User: The target is an alkyl hydroperoxide reductase subunit C/thiol-specific antioxidant domain-containing protein from Cytophagales.

Target sequence, possibly a single domain: MMRRGLLIFFIGGILSSGFAQSPEIENIQLKDLRNKSVSISAKDKSAVIIFMGTDCPITQKYVSRIKEIVGKFSSTTDFYGVFPNQFSIKEIKRFRKDYKLSIHFLRDEKMELAHSLKATVTPEVFLIDAGGQLQYQGAIDNWFYELGKYRLNTTEQYLIDALTALNNGEQPPVKHTEAIGCFIQMSHEMKHH

Starting minibinder sequence: MSKYSLEDKIKYYLHNIIQSLAFIEAYEDDPDKESKEAKKQFKQDKKNFIKHFKEFKKLLKQL

The predicted pose of the binder on its target:
Amino acid sequence: MMRRGLLIFFIGGILSSGFAQSPEIENIQLKDLRNKSVSISAKDKSAVIIFMGTDCPITQKYVSRIKEIVGKFSSTTDFYGVFPNQFSIKEIKRFRKDYKLSIHFLRDEKMELAHSLKATVTPEVFLIDAGGQLQYQGAIDNWFYELGKYRLNTTEQYLIDALTALNNGEQPPVKHTEAIGCFIQMSHEMKHH
Amino acid sequence: MSKYSLEDKIKYYLHNIIQSLAFIEAYEDDPDKESKEAKKQFKQDKKNFIKHFKEFKKLLKQL
């Protein structure tokens, strides 16, 4: 490309990390468990998006902790369990029944939400404040630190601390962590976009 | 968009097998291993392992 106006735009691409921190998720269509198109909105309350896998051992272990967090924060936060399209609606319904987790369950039919948020594993969480800004992404806590390795007791409560900070009108003390989990499978086409 | 590579599918099940095995091994040293919750999760970890190992074997035959 001989004109370099847009290449200087890639120095501004350092600034495009700000776009990744404020995704426009309201335009992304997901499927509810009745296969109806819906979208996630964080207008009145913050939203927590939890990517989940029905047969993911790490997701399954986290269900009890997710229930505790939902119980503490549901008055100020809407919680969404989002399943990559590698999981069927039938499997998601079975998961809801087996684990009795009372949050909004959605299927990322086209994988657009996972792609937009750059989600890589289950479970991985994304906290969107009521203004639509991404405030935290990563692990729920530091329970897991490598494949097959986890702590007896967690020492860092990343999502709880972020939610507590937002409820106090403050910024999360930690804004990004690396989640350990089961791979989200992406098609070749989506990987290149 | 629904079509995943064979390699990606194999990696998925291999990693889940490793994680389930770690949970199965840790159960013997769990101080709460006799609790209802721990026993239920141990059964699930074994089910996950068996299911994923079966899928892993199927996928290897496609190589």
């Amino acid at each position: 490309m001989m004109r370099r106006g847009l290449l200087i735009f890639f120095i501004g691409g350092i600034l495009s990390s700000g776009f990744a921190q404020s995704p426009e998720i309201e335009n992304i269509q997901l499927k509810d468990l009745r296969n109806k198109s819906v979208s996630i909105s964080a207008k009145d309350k913050s939203a927590v998006i939890i990517f989940m896998g029905t047969d993911c051992p790490i997701t399954q272990k986290y269900v009890s902790r997710i229930k505790e967090i939902v119980g503490k924060f549901s008055s100020t936060t809407d919680f969404y369990g989002v399943f990559p399209n590698q999981f069927s609606i039938k499997e998601i319904k079975r998961f809801r029944k087996d684990y009795k987790l009372s949050i909004h369950f959605l299927r990322d039919e086209k994988m657009e939400l996972a792609h937009s948020l750059k989600a890589t594993v289950t479970p991985e969480v994304f906290l969107i404040d009521a203004g639509g800004q991404l405030q935290y992404q990563g692990a729920i806590d530091n329970w897991f630190y490598e494949l097959g390795k986890y702590r007896l007791n967690t020492t860092e409560q990343y999502l709880i601390d972020a939610l507590t900070a937002l409820n106090n009108g403050e910024q999360p003390p930690v804004k990004h962590t690396e989640a350990i989990g089961c791979f989200i499978q992406m098609s070749h086409e989506m990987k290149h976009h | 968009m629904s079509k995943y590579s064979l390699e990606d599918k194999i990696k998925y099940y291999l990693h889940n097998i490793i994680q389930s095995l770690a949970f199965i091994e840790a159960y013997e040293d769990d101080p709460d291993k006799e609790s209802k919750e721990a026993k239920k999760q141990f059964k699930q970890d074994k089910k996950n392992f068996i299911k994923h190992f079966k899928e892993f074997k199927k996928l290897l035959k496609q190589l």

Advisor: All structures and outcomes here come from a structure prediction model, and none rests on measured binding.

User: What does Phe23Leu do in the binder's first helix, where Phe23 rests against the target's Pro57, Lys61, Phe144 and Tyr150?

Advisor: The variant is more likely to bind, by the model, and becomes the parent. Leu23 keeps the first three contacts and gives up Tyr150, which the binder's Ala26 now meets. The binder's Gln19 also shifts its hydrogen bond from the target's Gly148 backbone to that of Gly181. A smaller hydrophobic side chain may let the helix settle more comfortably.

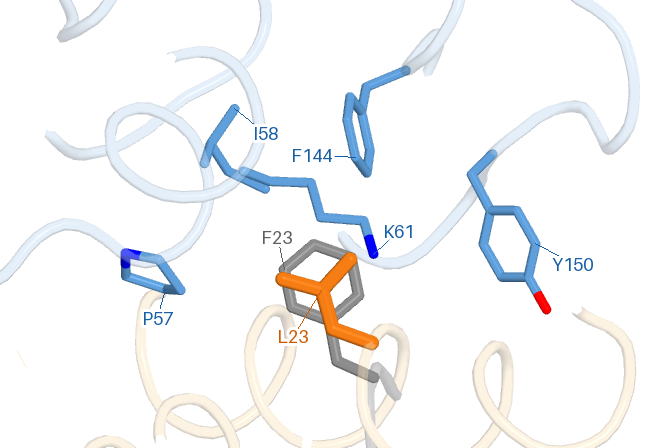
Phe23Leu beside Pro57, Lys61, Phe144 and Tyr150, with the old side chain gray, the new one orange and target residues blue. In every panel, a dashed line is a polar contact in that particular model; the discussion ignores those that don't recur across predictions.

User: Leu23 now touches the target's Pro57, Lys61 and Phe144. What about Leu23Tyr?

Advisor: The model makes binding far less likely. Tyr23 adds the target's Gly148 and Tyr150 to those contacts, but the binder's Asn16 comes away from Pro57. The ring and its hydroxyl probably fit poorly, despite touching more of the target.

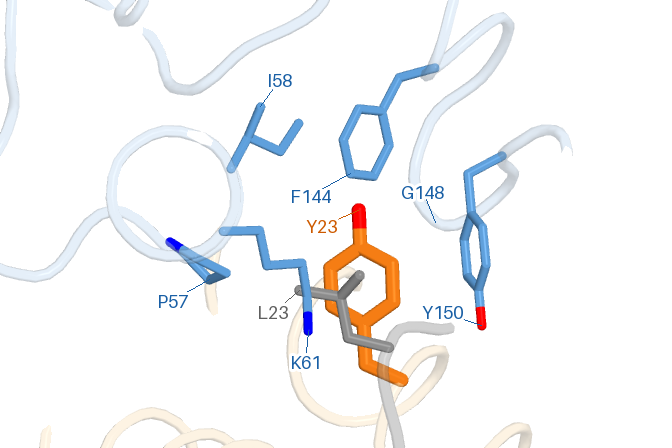
Leu23Tyr with the target's Pro57, Lys61, Phe144, Gly148 and Tyr150.

User: And Lys3Pro, in the binder's opening loop, where Lys3 only grazes the target's Ser187?

Advisor: The predicted chance of binding hardly moves, so the parent stays. Pro3 brushes the target's Ser187 and His188. Neither side chain seems engaged enough to matter.

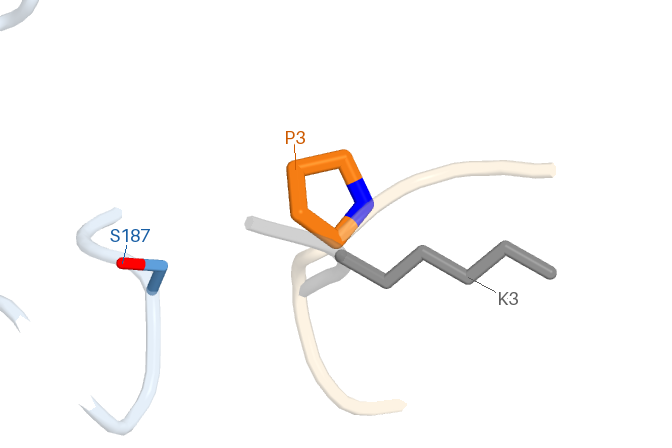
Lys3Pro near the target's Ser187.

User: How does Asp8Ser + Leu23Phe fare? Asp8, in the first helix, forms a salt bridge with the target's Lys191, and Leu23 lies against Pro57, Lys61 and Phe144.

Advisor: This pair is less likely to bind, by the model. Ser8 loses the salt bridge and only skims the target's Gln185. Phe23 regains Tyr150, while the binder's Gln19 loses its bond to Gly181. Undoing the earlier gain at position 23 is a plausible cause, though this variant cannot separate the two replacements.

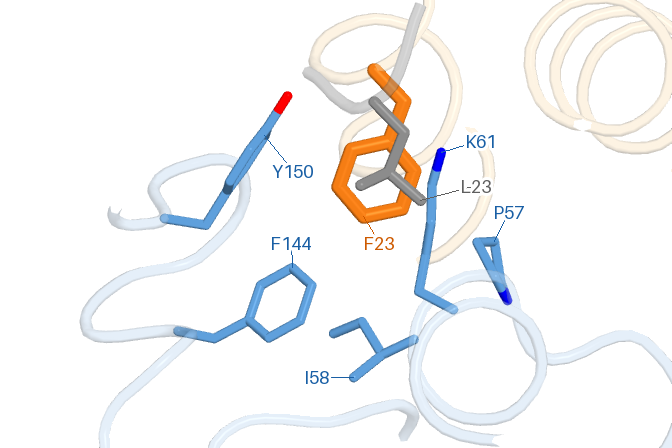
Leu23Phe among the target's Pro57, Lys61, Phe144 and Tyr150.

User: Asn16, midway along the first helix, sits against the target's Pro57 and Cys182. What happens with Asn16Gln?

Advisor: Binding becomes much less likely in the model. Gln16 keeps Cys182 and hydrogen-bonds to the backbone of the target's Asp55, but leaves Pro57. The binder's Gln19 again loses its bond to Gly181. The chemistry is still that of an amide, so the extra methylene is probably too much for this space.

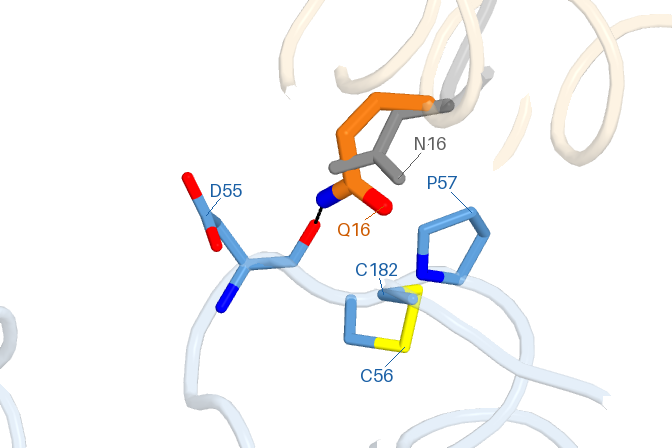
Asn16Gln with the target's Asp55, Cys56, Pro57 and Cys182.

User: What of Gln19Trp + Ala26Gly, both in the first helix? Gln19 touches the target's Ile58 and Leu147 and bonds to the Gly181 backbone, while Ala26 meets Tyr150.

Advisor: The model rates this variant more likely to bind, and it becomes the parent. Trp19 spreads across the target's Pro57, Ile58, Phe144, Glu146, Leu147, Gly148 and Ile180. Gly26 has little contact with Tyr150, but the binder's Leu23 now reaches it, and the binder's Asp30 pairs with Lys61. The indole plausibly fills a largely hydrophobic pocket, although the gain belongs to the two replacements together.

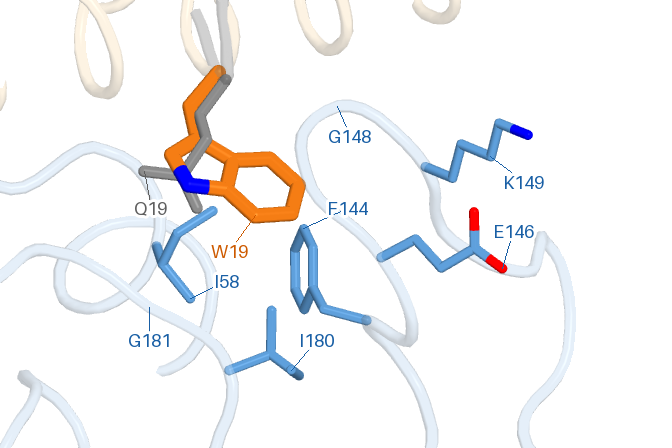
Gln19Trp amid the target's Ile58, Phe144, Glu146, Gly148, Ile180 and Gly181.

User: What does Lys11His + Gln44Glu do? Lys11, in the first helix, leans on the target's Phe183, and Gln44, in the second, grazes Gln60 and Tyr99.

Advisor: It leaves the design less likely to bind, by the model. His11 scarcely reaches Phe183, and Glu44 stays as peripheral as the glutamine. Losing lysine's long aliphatic stem against the ring could be responsible, as could the new negative charge.

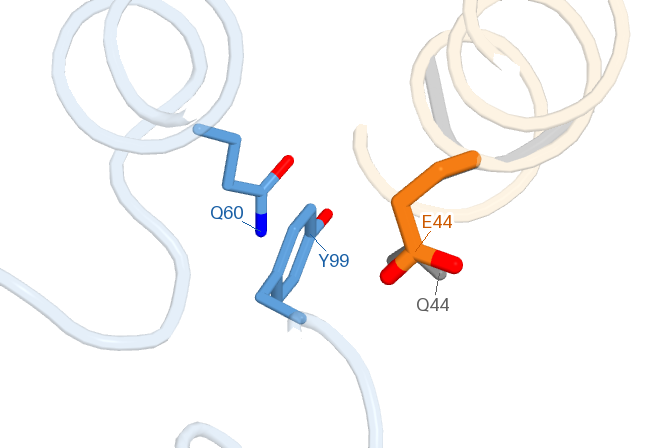
Gln44Glu near the target's Gln60 and Tyr99.

User: What about Asp8Ser alone? In this parent, Asp8 still pairs with the target's Lys191.

Advisor: By the model, binding is about as likely as before, and the parent is kept. The salt bridge goes, and the Ser8 backbone hydrogen-bonds to the target's Gln185. The charge pair appears dispensable, which points to Phe23 in the earlier double replacement, although that had a different parent.

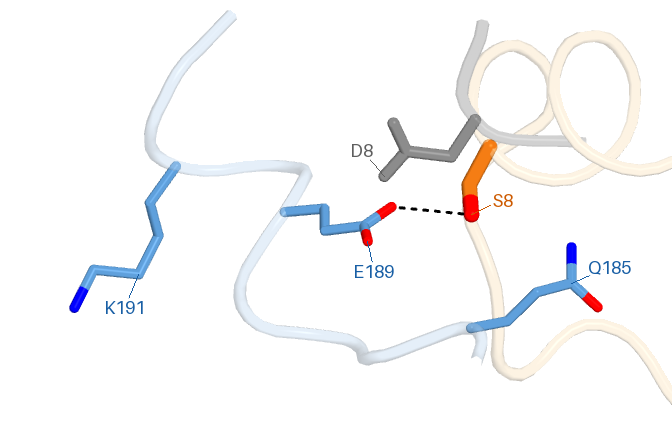
Asp8Ser with the target's Gln185, Glu189 and Lys191.

User: And Met1Leu + Leu23Val? Met1 has no lasting contact with the target, while Leu23 touches its Pro57, Lys61, Phe144 and Tyr150.

Advisor: The predicted likelihood of binding falls. Leu1 is no more engaged than methionine, and Val23 falls short of Tyr150. Also lost are the links from the binder's Tyr12, Asn16 and Asp30 to the target's Asp55, Pro57 and Lys61, respectively. The short, beta-branched valine is the likelier culprit, though it is not isolated.

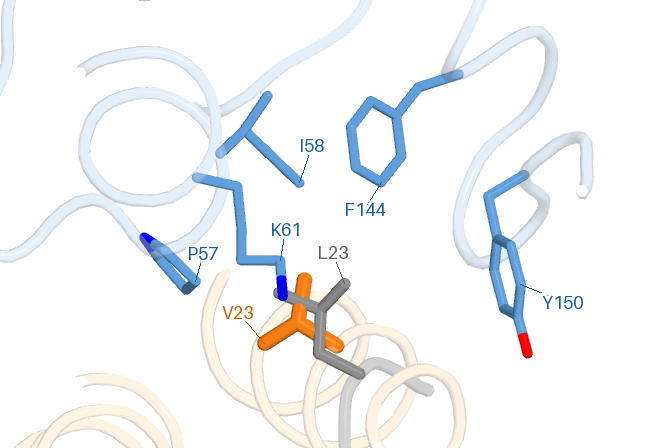
Leu23Val beside the target's Pro57, Lys61, Phe144 and Tyr150.

User: How about Tyr4Phe + Asn16Lys? Tyr4, in the opening loop, hydrogen-bonds to the target's Asn85 and lies along Gln185, Met186 and Ser187. Asn16 touches Pro57 and Cys182.

Advisor: This variant is far less likely to bind, by the model. Without the hydroxyl, Phe4 loses the bond and keeps only Gln185. Lys16 keeps Cys182 and forms a salt bridge with the target's Asp55, but leaves Pro57, as glutamine did. Excess length at position 16 may again be costly, alongside the looser loop.

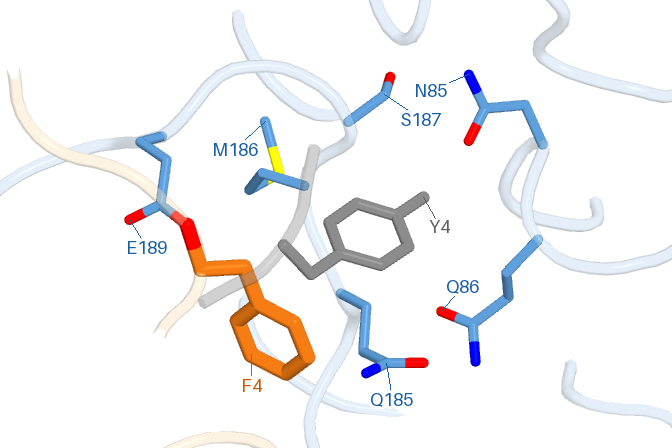
Tyr4Phe with the target's Asn85, Gln86, Gln185, Met186 and Ser187.

User: What comes of Tyr4Thr + Gln41Phe? Tyr4 has those same contacts, and Gln41, in the second helix, hydrogen-bonds to the target's Gln60 and Tyr99.

Advisor: The model finds it less likely to bind. Thr4 makes no stable contact, and Phe41 trades its hydrogen bonds for packing against the target's Lys61. The binder's Leu23 slips off Pro57 and Phe144, and its Asp30 loses Lys61. Both replacements remove polar anchors, so either could contribute.

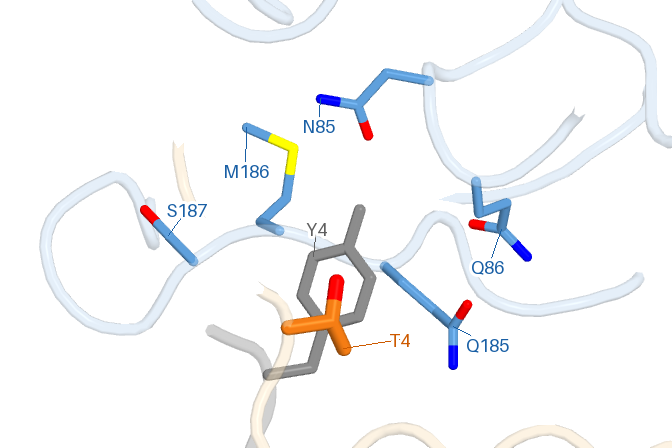
Tyr4Thr near the target's Asn85, Gln86, Gln185, Met186 and Ser187.

User: What does Lys3Pro do in this parent, where Lys3 brushes the target's Ser187 and His188?

Advisor: Once more the modelled chance of binding is essentially unchanged, and the replacement is not carried forward. Pro3 only grazes His188, consistent with a position at the fringe of the interface.

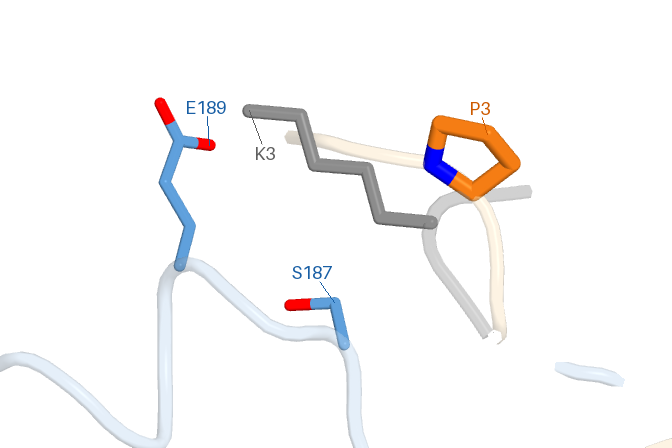
Lys3Pro with the target's Ser187 and Glu189.

User: And Tyr12Trp + Gln44Glu? Tyr12, in the first helix, hydrogen-bonds to the target's Asp55 and rests on Phe183 and Gln185. Gln44 skims Gln60 and Tyr99.

Advisor: Binding is less likely, by the model. Trp12 keeps the packing, adds the target's Phe87 and bonds to the Phe183 backbone, but loses Asp55. Glu44 remains marginal. The missing tyrosine hydroxyl may matter, but both variants containing Glu44 decline, so its charge is also a suspect.

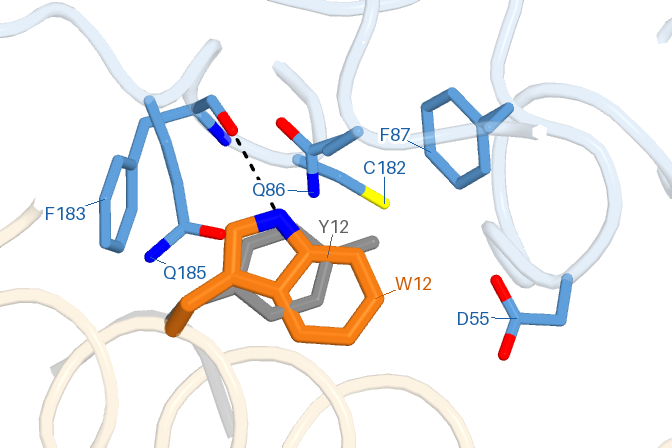
Tyr12Trp among the target's Asp55, Phe87, Phe183 and Gln185.

User: What happens with Trp19Leu? Trp19 covers the target's Pro57, Ile58, Phe144, Glu146, Leu147, Gly148 and Ile180.

Advisor: The model puts the chance of binding below the parent's. Leu19 keeps Ile58, Phe144 and Leu147 and meets the target's Gly181 and Cys182, but gives up the rest. The binder's Asn16 loses Pro57, and its Leu23 loses Tyr150. This single replacement suggests that the pocket favors the broad indole over a smaller hydrophobic group.

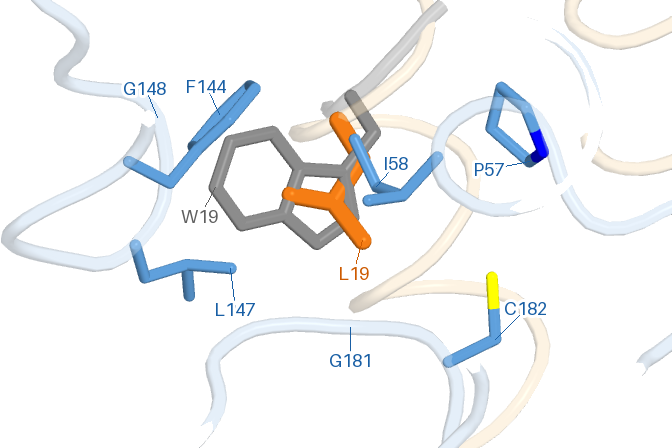
Trp19Leu with the target's Pro57, Ile58, Phe144, Leu147, Gly181 and Cys182.

User: What about Tyr12Trp + Asn16Phe? Tyr12 bonds to the target's Asp55 and touches Phe183 and Gln185, while Asn16 meets Pro57 and Cys182.

Advisor: The predicted likelihood of binding drops sharply. Trp12 lies against the target's Gln86, Phe183 and Gln185 without the Asp55 bond. Phe16 touches Asp55 and Cys182 but not Pro57. The other Trp12 variant declines less, so a bulky ring at position 16 probably adds to the damage.

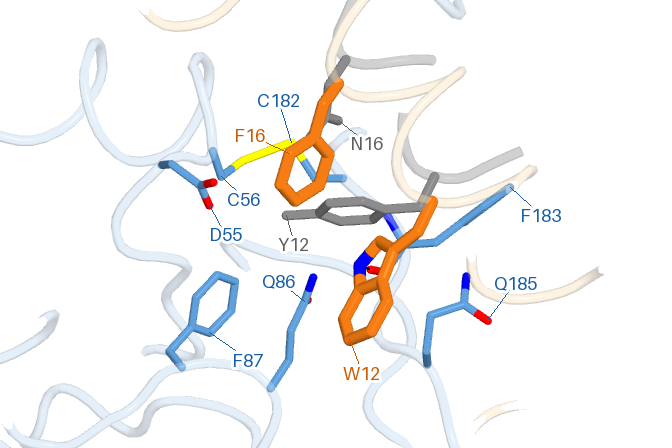
Tyr12Trp + Asn16Phe beside the target's Asp55, Gln86, Cys182, Phe183 and Gln185.

User: And Asn16Glu + Leu23Gln? Both old residues touch the target's Pro57, with Asn16 also on Cys182 and Leu23 on Lys61, Phe144 and Tyr150.

Advisor: It is much less likely to bind, by the model, which cannot place the binder reliably enough to describe new contacts. Glu16 could bring a longer, negative side chain near the target's Asp55, and Gln23 a polar group onto a largely hydrophobic patch. Both explanations are inferences from the parent's structure.

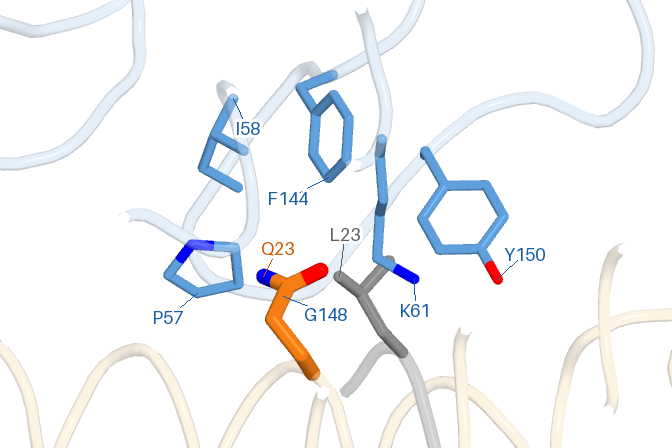
Leu23Gln with the target's Pro57, Lys61, Phe144 and Tyr150.

User: Which design comes out best overall?

Advisor: The one carrying Gln19Trp + Phe23Leu + Ala26Gly. By the model, it is far more likely to bind than the starting design, and its interface is predicted with confidence.

Final sequence: MSKYSLEDKIKYYLHNIIWSLALIEGYEDDPDKESKEAKKQFKQDKKNFIKHFKEFKKLLKQL

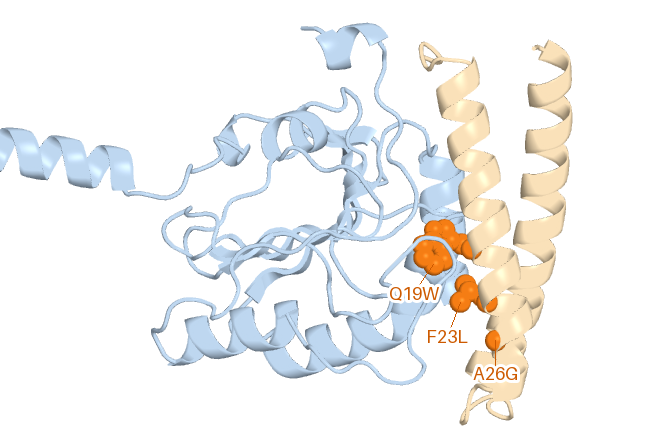
The final complex, with the target pale blue, the binder pale orange and side chains that differ from the start as orange spheres.

User: What does this target want from a binder?

Advisor: The predictions favor a first helix with well-fitted side chains at positions 16, 19 and 23, all touching the target's Pro57. Position 19 does best with a broad tryptophan among the target's Ile58, Phe144, Leu147 and Ile180. Position 23 prefers a medium-sized hydrophobic leucine to an aromatic ring, and probably to valine or glutamine. Position 16 favors the compact asparagine beside the target's Cys182. Every variant with a larger residue there is far less likely to bind in the model, though only glutamine appears alone.

Around this core, the predictions support keeping the binder's Tyr4 bonded to the target's Asn85, Tyr12 to Asp55, and Gln41 to Gln60 and Tyr99, with Lys11 against Phe183. That evidence comes from paired replacements and is less certain, as is the case against glutamate at position 44. Positions 3 and 8 tolerate the replacements tried. Above all, the predictions argue against disturbing the central fit for an extra hydrogen bond or salt bridge.